A binder for this site on a GIY-YIG domain-containing protein, from an uncultured Caudovirales phage, faces a mixed chemical problem. Serine-rich loops expose polar groups that need hydrogen-bond partners once water is displaced, while aromatic rings and charged side chains lie nearby.

Target sequence: MKRKLAGIYKIEHSSGYYYIGMSVSIFERWQSHYTSIKINKHSSTEFMNLWNSTKPYEWTFSIIESISITEYKKVSQLKGKELEKGFRQLLLRTERNHMSQHSITWSLNKDKKYFS

Starting antibody Fv: VH: DVQLQESGPSLVKPSQTLSLTCSVTGDSVSSIARSWIRKFPGNRLEYMGFVDYNGEIYYNPSLKSRISITRDTSKNQYYLDLNSVTTEDTATYYCANGPGQYWGQGTLVTVSA VL: DIVLTQSPATLSVTPGNSVSLSCRASQSVKTNLHWYQQKSHESPRLLIKYISTLLSGIPSRFSGSGSGTDFTLSINSVETEDFGMYFCQQILDLPLTFGGGTKLEIK

The two are predicted to dock like this:
């Protein structure tokens, strides 16, 4: 892997609950989820509670949609800070689209307003 | 290895309360959402409700005045109580995880005079 | 409540042939559609979640497709152990609801 894989990901428990997120670096973000849960600092109390009451092998981490910053740079013609800001906005819009396809009932996300 | 096992009476008289127990082995009853689902004669399935890992309850509105779902973490069990039953409540009752990720064996409950 | 209508009610097939089972929702359930199999004298088993994701251990001859209100479960080259009932379930809105089922039987 190059050091960064960007996109939208899903963290799903075998009971049917899930967390949907985005990152410019998905694998680093997944490690951040684990660390913040371990030190009791995760922003989603629901996700942290479920993780701490269950076993790690019951969870699946998957990439829903990878998004290439290289292709985005090519299409947008942006550079530097403008490229970073624009790419983050693309990730956020894409995340919201995926959230809108998922039921709010089973979401572990703290902010649930974009779920169905 | 997680297992769900229903237990309770197989015959209940009309107007009585149907009471079932689901025994959970292989994990804690409070670790995930635990649900009750029933299958009527003629193969119609109905999702009755759940208790989630935080202890929050959902009941199907069609049953809301009659249904109660509770759990006991010390016994690792959760329960269904369905009040004022009629012959229309005759069904196979399943305990299940979440929306139906895993199902117990099922227990047939017949409601008849 | 979201109503799911499965068709046909019964599907007779010779082993080795392929089949498709339909599930239609009274309103969009987006991606929130699961498929279950129930064989005689067994409990239902989750086969496919979120339209098309096969659960671990489910044979690759099973596949799911569709979107919104119109969904299909396909079985390529039906085997004898595949006979039984198939149910769709929407998990978007409470109360969660199931379709009426399709019985897959030997021709």
């Amino acid at each position: 892997m190059k050091r960064k894989l960007a996109g939208i990901y899903k963290i799903e428990h075998s009971s049917g609950y899930y967390y949907i997120g985005m990152s410019v670096s998905i694998f680093e973000r997944w490690q951040s989820h684990y660390t913040s849960i371990k030190i009791n600092k995760h922003s989603s109390t629901e996700f942290m509670n479920l993780w701490n009451s269950t076993k790690p092998y019951e969870w699946t981490f998957s990439i829903i949609e990878s998004i290439s910053i290289t292709e985005y740079k090519k299409v947008s013609q942006l550079k530097g800070k403008e490229l970073e800001k624009g790419f983050r906005q693309l990730l956020l819009r894409t995340e919201r689209n995926h959230m809108s396809q998922h039921s709010i009932t089973w979401s572990l996300n703290k902010d649930k307003k974009y779920f169905s | 290895d997680v297992q769900l096992q229903e237990s309770g009476p197989s015959l209940v008289k009309p107007s009585q309360t149907l009471s079932l127990t689901c025994s959970v082995t292989g994990d804690s009853v409070s670790s995930i959402a635990r649900s009750w689902i029933r299958k009527f004669p003629g193969n119609r399935l109905e999702y009755m409700g759940f208790v989630d890992y935080n202890g929050e309850i959902y009941y199907n509105p069609s049953l809301k005045s009659r249904i109660s779902i509770t759990r006991d973490t010390s016994k690792n069990q959760y329960y269904l109580d369905l009040n004022s039953v009629t012959t229309e409540d005759t069904a196979t009752y399943y305990c299940a995880n979440g929306p139906g990720q895993y199902w117990g064996q099922g227990t047939l409950v017949t409601v008849s005079a | 409540d979201i109503v799911l209508t499965q068709s046909p009610a019964t599907l007779s097939v010779t082993p080795g042939n392929s089949v498709s089972l339909s599930c239609r929702a009274s309103q969009s359930v987006k991606t929130n559609l699961h498929w279950y199999q129930q064989k005689s004298h067994e409990s239902p088993r989750l086969l496919i979640k979120y339209i098309s994701t096969l659960l671990s251990g489910i044979p690759s001859r099973f596949s799911g497709s569709g979107s919104g209100t119109d969904f299909t479960l396909s079985i390529n080259s039906v085997e004898t152990e595949d006979f039984g009932m198939y149910f769709c379930q929407q998990i978007l809105d409470l109360p969660l609801t199931f379709g009426g089922g399709t019985k897959l039987e030997i021709k």

HC and LC mark the antibody's heavy and light chains, and numbering runs sequentially along each chain rather than by an antibody scheme. Every structure and every effect on binding described here is computed, not measured. Each variant is made from, and compared with, the current lead, initially the starting design.

## Variant 1

What does HC Q101R + LC N32D do?

Prediction: The pair is expected to impair binding severely. In the lead, HC Gln101 rests against target Ser14, Ser15 and Gly16, while LC Asn32 hydrogen-bonds to the backbone of target Gln101 and Ser103. Both substitutions put charge into neutral contacts, which may be costly, but the variant has no reliable pose to confirm this.

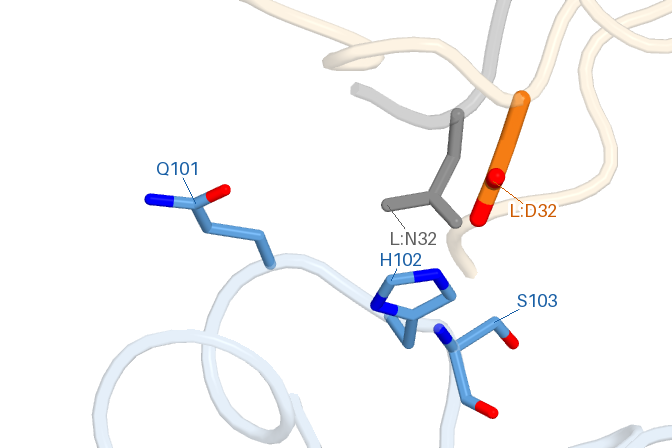
LC N32D is shown with target Gln101, His102 and Ser103, the old side chain in gray, the new in orange and the target residues in blue. Throughout, dashed lines are the polar contacts of just the one model drawn; the text goes by what most predictions agree on, which may be fewer bonds.

## Variant 2

How does HC G98D + LC L96G fare?

Prediction: It is far inferior by the score. HC Gly98 grazes target Ser15 and Trp106, and LC Leu96 lies against that tryptophan. The variant cannot be placed with confidence, perhaps because it adds a charge near the ring while removing nonpolar cover.

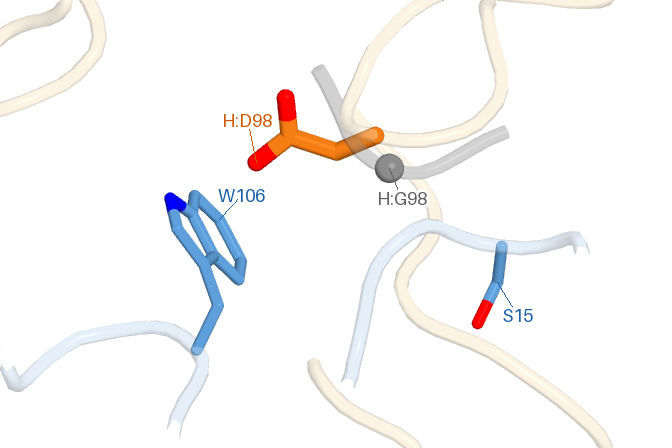
HC G98D appears with target Ser15 and Trp106.

## Variant 3

What follows from HC A33L + LC N32G?

Prediction: These substitutions are predicted to weaken binding greatly. HC Ala33 sits against target Tyr17, where leucine needs more room, and glycine removes the LC Asn32 amide that bonds to target backbone. Either could matter, and no dependable pose emerges.

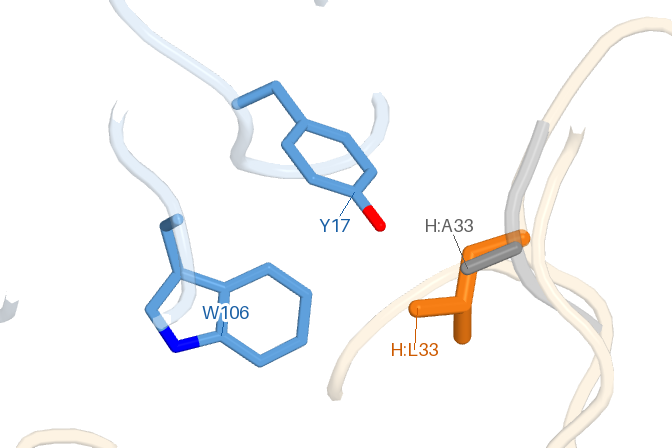
HC A33L is drawn with target Tyr17 and Trp106.

## Variant 4

What is the effect of HC Q101I + LC I91A?

Prediction: The combination is predicted to be harmful. HC Ile101 keeps target Ser15 and Gly16 but loses Ser14. LC Ala91 retains the backbone hydrogen bond to target Ser103 but not the one to Trp106, and LC Leu96 also leaves that ring. New contacts, HC Phe50 with target Trp106 and HC Tyr53 with target Glu46, apparently do not compensate.

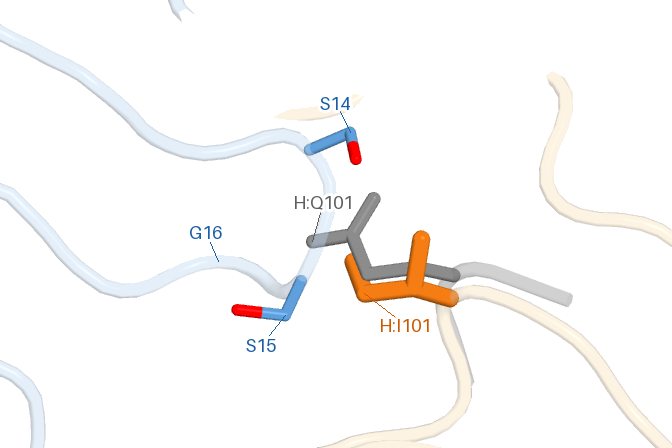
HC Q101I is shown with target Ser14, Ser15 and Gly16.

## Variant 5

How does HC F50H + LC Y50V compare?

Prediction: It is predicted to be very harmful. HC Phe50 only brushes target Trp106, and LC Tyr50 skims target Lys10, Glu12, Gly16, Tyr18 and His102. Such light contacts do not explain so large a loss, and the variant's placement is uncertain. The rings may help support the binding loops.

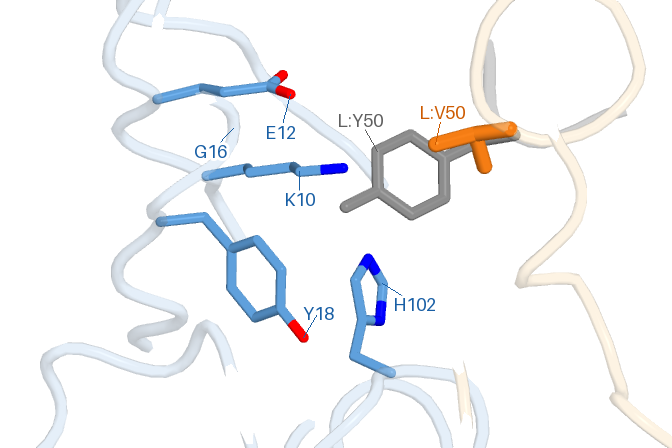
LC Y50V appears with target Lys10, Glu12, Gly16, Tyr18 and His102.

## Variant 6

What happens with HC Q101L + LC L94F?

Prediction: Binding is predicted to weaken sharply. Leucine removes the HC amide beside target Ser14 to Gly16, and phenylalanine enlarges the LC residue touching target Thr105. Without a trustworthy pose, the cause remains open.

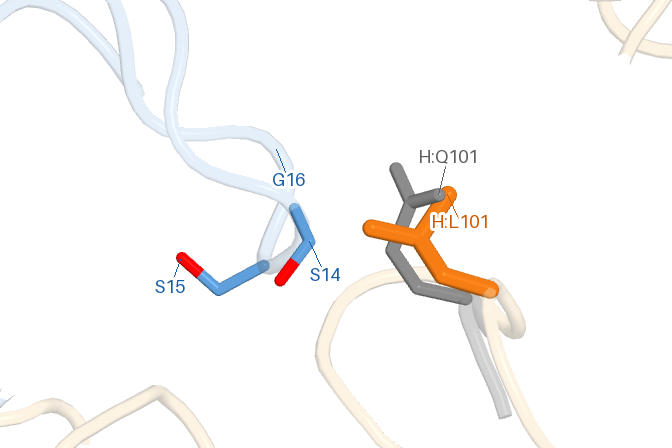
HC Q101L is drawn with target Ser14, Ser15 and Gly16.

## Variant 7

What comes of HC G98F + LC L92N?

Prediction: By the score, this variant is far inferior. LC Leu92 contacts target Ser103 and Ser116, and its backbone bonds to Ser103. Asparagine offers less nonpolar surface there, while a ring replacing HC Gly98 might crowd target Ser15 and Trp106. Both explanations are tentative because the modelled complex is unreliable.

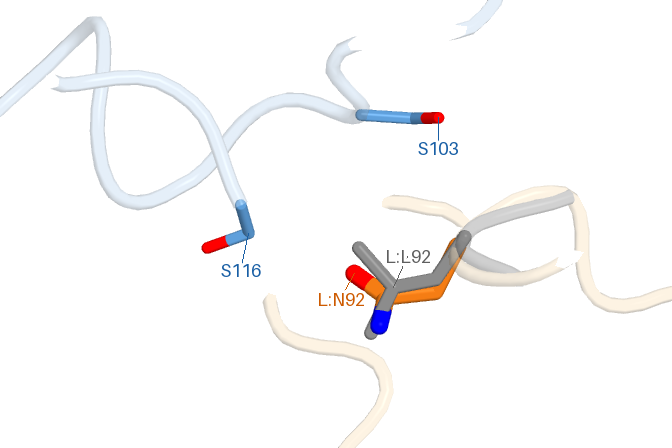
LC L92N, with the variant laid onto the earlier design's pose, is shown with target Ser103 and Ser116.

## Variant 8

What does HC A33P + HC D52N do?

Prediction: The pair is predicted to impair binding greatly. Both original residues meet target Tyr17, HC Ala33 closely and HC Asp52 faintly. Proline constrains the backbone and asparagine removes a charge, so either might disturb this patch, but no clear pose results.

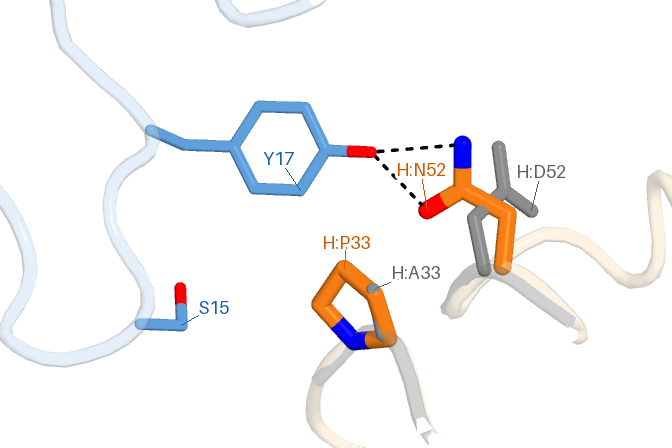
HC A33P + HC D52N appears with target Ser15 and Tyr17.

## Variant 9

How does LC T31V + LC T53E fare?

Prediction: It is predicted to improve binding and becomes the current lead. LC Val31 trades threonine's hydrogen bond to the target Gln101 backbone for packing against target Gln101 and His102. LC Glu53 approaches the like-charged target Glu12, hardly an obvious benefit, and HC Tyr53 gains contact with target Glu46 and Leu108. Added packing may explain the gain, though neither substitution is tested alone.

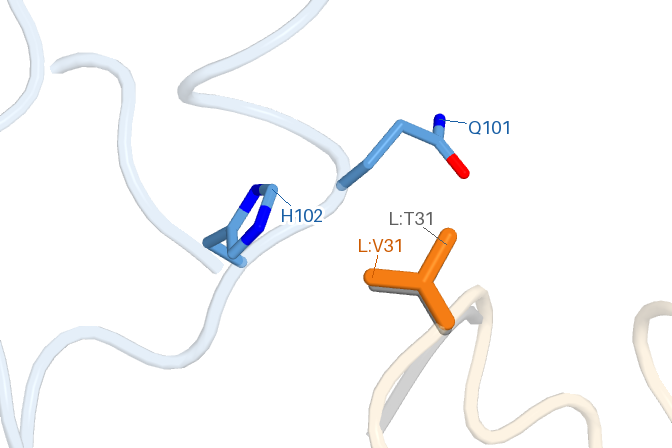
LC T31V is shown with target Gln101 and His102.

## Variant 10

What follows from HC I32V + HC Q101F?

Prediction: The pair is predicted to be harmless but no real help, so the lead stays. HC Val32 still touches target Ser15, and HC Phe101 covers target Ser14 to Gly16 as glutamine does. These preserved contacts fit the outcome, although HC Tyr53 loses target Leu108.

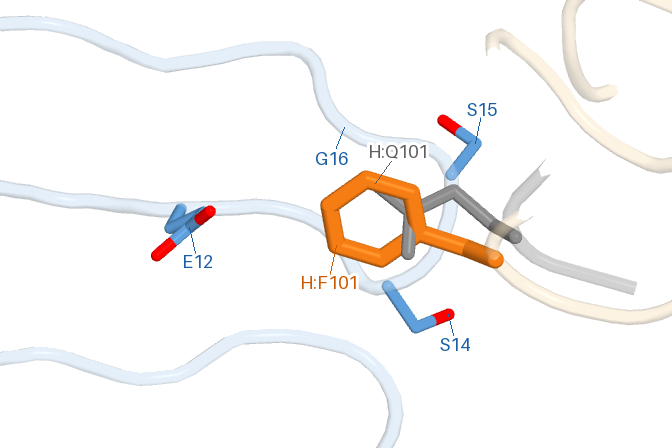
HC Q101F is drawn with target Glu12, Ser14, Ser15 and Gly16.

## Variant 11

What is the effect of HC Y53I + LC L94F?

Prediction: The variant is superior by the score, and both substitutions carry forward. HC Tyr53 spans target Tyr17, Glu46, Leu50 and Leu108 and bonds to the Glu46 backbone. The smaller isoleucine packs against target Tyr17 and bonds to it through its own backbone, while HC Asn54 gains a hydrogen bond to target Glu46.

LC Phe94 gives up target Thr105 and finds no lasting partner. Packing also lapses between HC Ser31 and target Ser53, and between LC Lys30 and target Ser116. The new hydrogen bonds plausibly outweigh these losses.

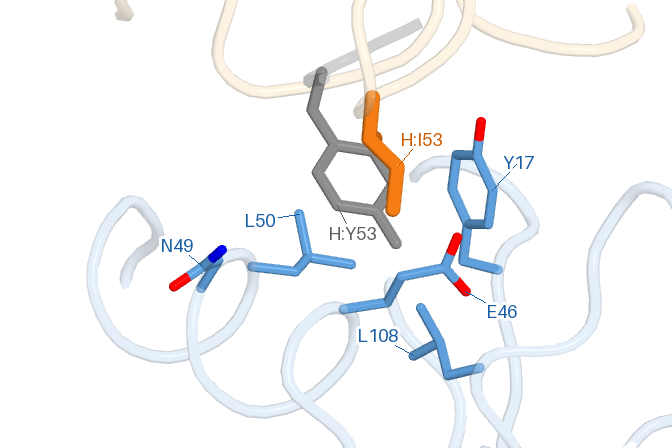
HC Y53I appears with target Tyr17, Glu46, Asn49, Leu50 and Leu108.

## Variant 12

What happens with HC A33Y + HC D52W?

Prediction: This pairing is predicted to be very harmful. Large aromatics replace small residues beside target Tyr17, and no convincing pose remains. Crowding is a reasonable guess, since every replacement of HC Ala33 so far is larger and fares badly, though always alongside another substitution.

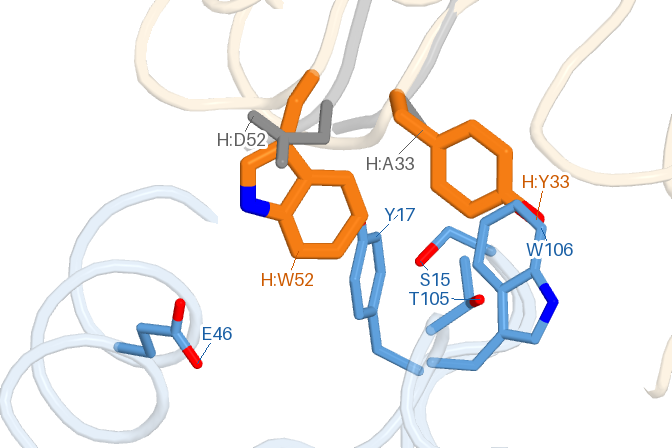
HC A33Y + HC D52W, laid onto the earlier design's pose, is shown with target Ser15, Tyr17, Glu46, Thr105 and Trp106.

## Variant 13

How does LC V31I + LC Y50W compare?

Prediction: Binding is predicted to stay about the same, and the lead is retained. LC Ile31 keeps valine's contacts with target Gln101 and His102. LC Trp50 preserves tyrosine's packing against target His102, extends to Glu12 and Tyr18, and hydrogen-bonds to Glu12. Extra contacts need not bring a net gain.

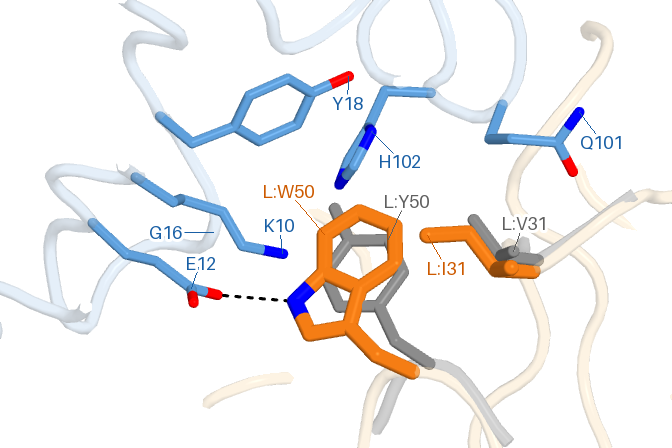
LC V31I + LC Y50W is drawn with target Lys10, Glu12, Gly16, Tyr18, Gln101 and His102.

## Variant 14

What comes of HC S31R + LC L96I?

Prediction: The changes are predicted to be harmless, without enough benefit to be kept. HC Arg31 lies against target Ser53 and Thr54, where serine makes only glancing contact with Leu50 and Ser53. LC Ile96, like leucine in this lead, merely grazes target Trp106. Loss of the LC Leu92 backbone bond to target Ser103 may offset the added packing.

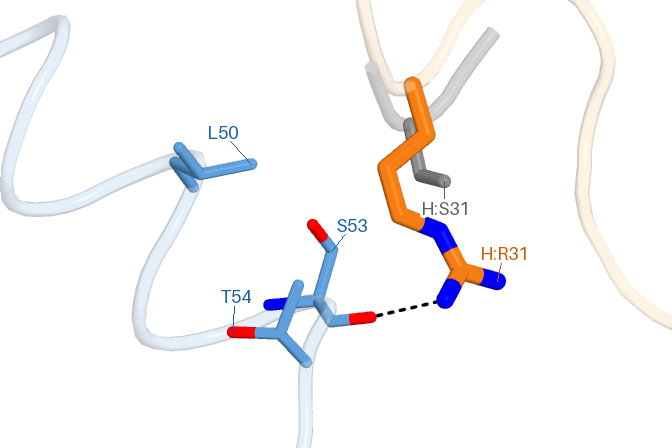
HC S31R appears with target Leu50, Ser53 and Thr54.

## Variant 15

What does HC S31W + HC P99Q do?

Prediction: Together they are predicted to strengthen binding, giving a new lead. HC Gln99 keeps proline's contact with target Trp106, packs against Gly16 and bonds to its backbone, and forms a backbone-to-backbone hydrogen bond with Ser15. Unlike proline, glutamine has backbone and side-chain donors, which probably suit this loop.

HC Trp31 makes no persistent contact, though its contribution is not isolated. HC Asn97 gains target Ser15, and the LC Ile91 backbone regains its bond to target Trp106. Meanwhile, HC Ile32 leaves target Ser15, and HC Gln101 leaves both Ser15 and Gly16.

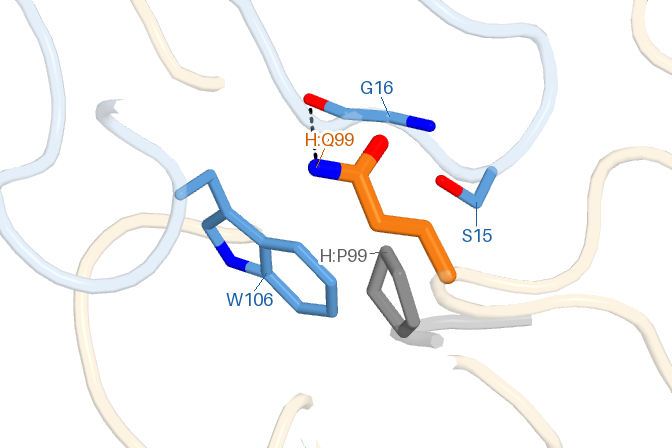
HC P99Q is shown with target Ser15, Gly16 and Trp106.

## Variant 16

What follows from HC I53Y + HC Q99P?

Prediction: Restoring these starting residues is predicted to weaken binding greatly. HC Tyr53 hydrogen-bonds to target Glu46 but loses the backbone bond to Tyr17 and the contact with Leu50. HC Pro99 holds only target Trp106, giving up the bonds to Ser15 and Gly16.

HC Asn54, HC Asn97 and LC Ile91 lose their respective links to target Glu46, Ser15 and Trp106. Packing gained by HC Trp31, Ile32 and Gln101 seems a poor exchange. This supports the importance of the hydrogen-bond network without separating the two positions.

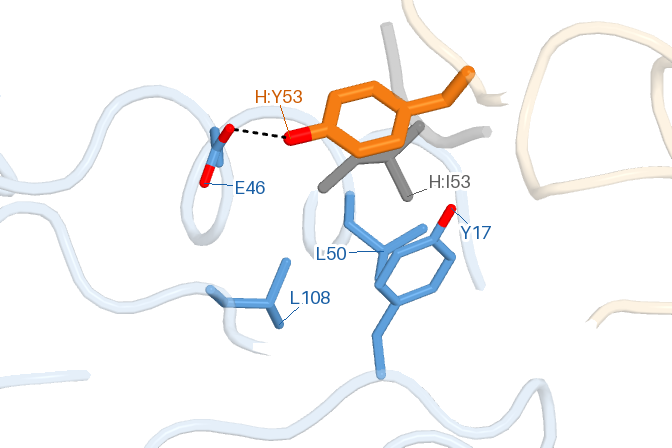
HC I53Y is drawn with target Tyr17, Glu46, Leu50 and Leu108.

## Variant 17

How does HC G26D + HC S30R fare?

Prediction: It is about level by the score, so the lead stands. HC Asp26 just reaches target Tyr57, where glycine has no stable contact, and HC Arg30 brushes target Ser53 as serine does. HC Asn97 adds a bond to the target Ser14 backbone, but the substitutions themselves seem too peripheral to matter much.

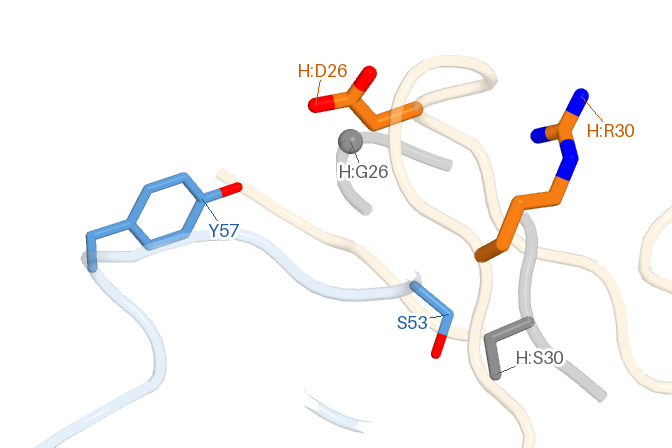
HC G26D + HC S30R appears with target Ser53 and Tyr57.

## What the target wants

The best design is variant 15, which carries HC S31W + Y53I + P99Q and LC T31V + T53E + L94F. It is far superior to the start by the score, and its interface is predicted with confidence.

Final sequence: VH: DVQLQESGPSLVKPSQTLSLTCSVTGDSVSWIARSWIRKFPGNRLEYMGFVDINGEIYYNPSLKSRISITRDTSKNQYYLDLNSVTTEDTATYYCANGQGQYWGQGTLVTVSA VL: DIVLTQSPATLSVTPGNSVSLSCRASQSVKVNLHWYQQKSHESPRLLIKYISELLSGIPSRFSGSGSGTDFTLSINSVETEDFGMYFCQQILDFPLTFGGGTKLEIK

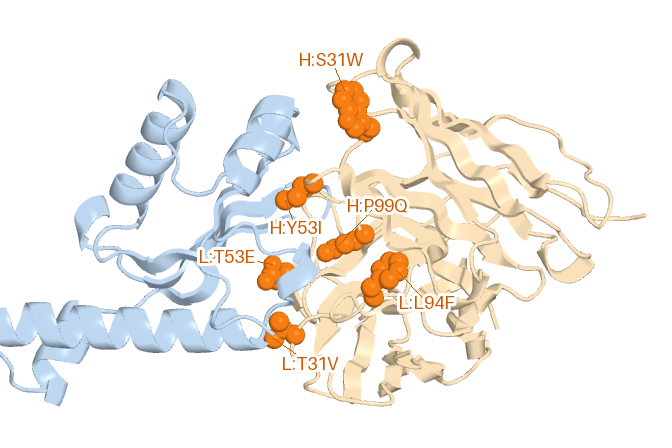
The whole final complex shows the target in pale blue, the binder in pale orange and the side chains that differ from the start as orange spheres.

The predictions favor hydrogen bonds involving backbone, supported by close packing. Because substitutions come in pairs, preferences at single positions are inferences. On the HC, they favor glutamine at 99 against target Ser15, Gly16 and Trp106, with Asn97 bonding to target Ser14. They also favor a branched aliphatic residue at HC 53 and small HC Ala33 against target Tyr17, polar HC Asn54 for target Glu46, and nonpolar HC Phe50 and LC Leu96 around target Trp106.

On the LC, the favored arrangement has Lys30, a branched nonpolar residue at 31, the Asn32 amide and an aromatic at 50 along target Ser100 to Ser103. The backbones of LC Ile91 and Leu92 bond to target Trp106 and Ser103, respectively. LC Lys49 forms a salt bridge with target Glu12, and LC Glu53, despite lying near Glu12, forms one with target Lys10.

The predictions argue against restoring HC Tyr53 and Pro99 together, and against pairs that enlarge HC Ala33 or Gly98, replace LC Asn32, or shrink LC Tyr50, Ile91 or Leu96. Simply adding contacts at the rim brings little predicted benefit.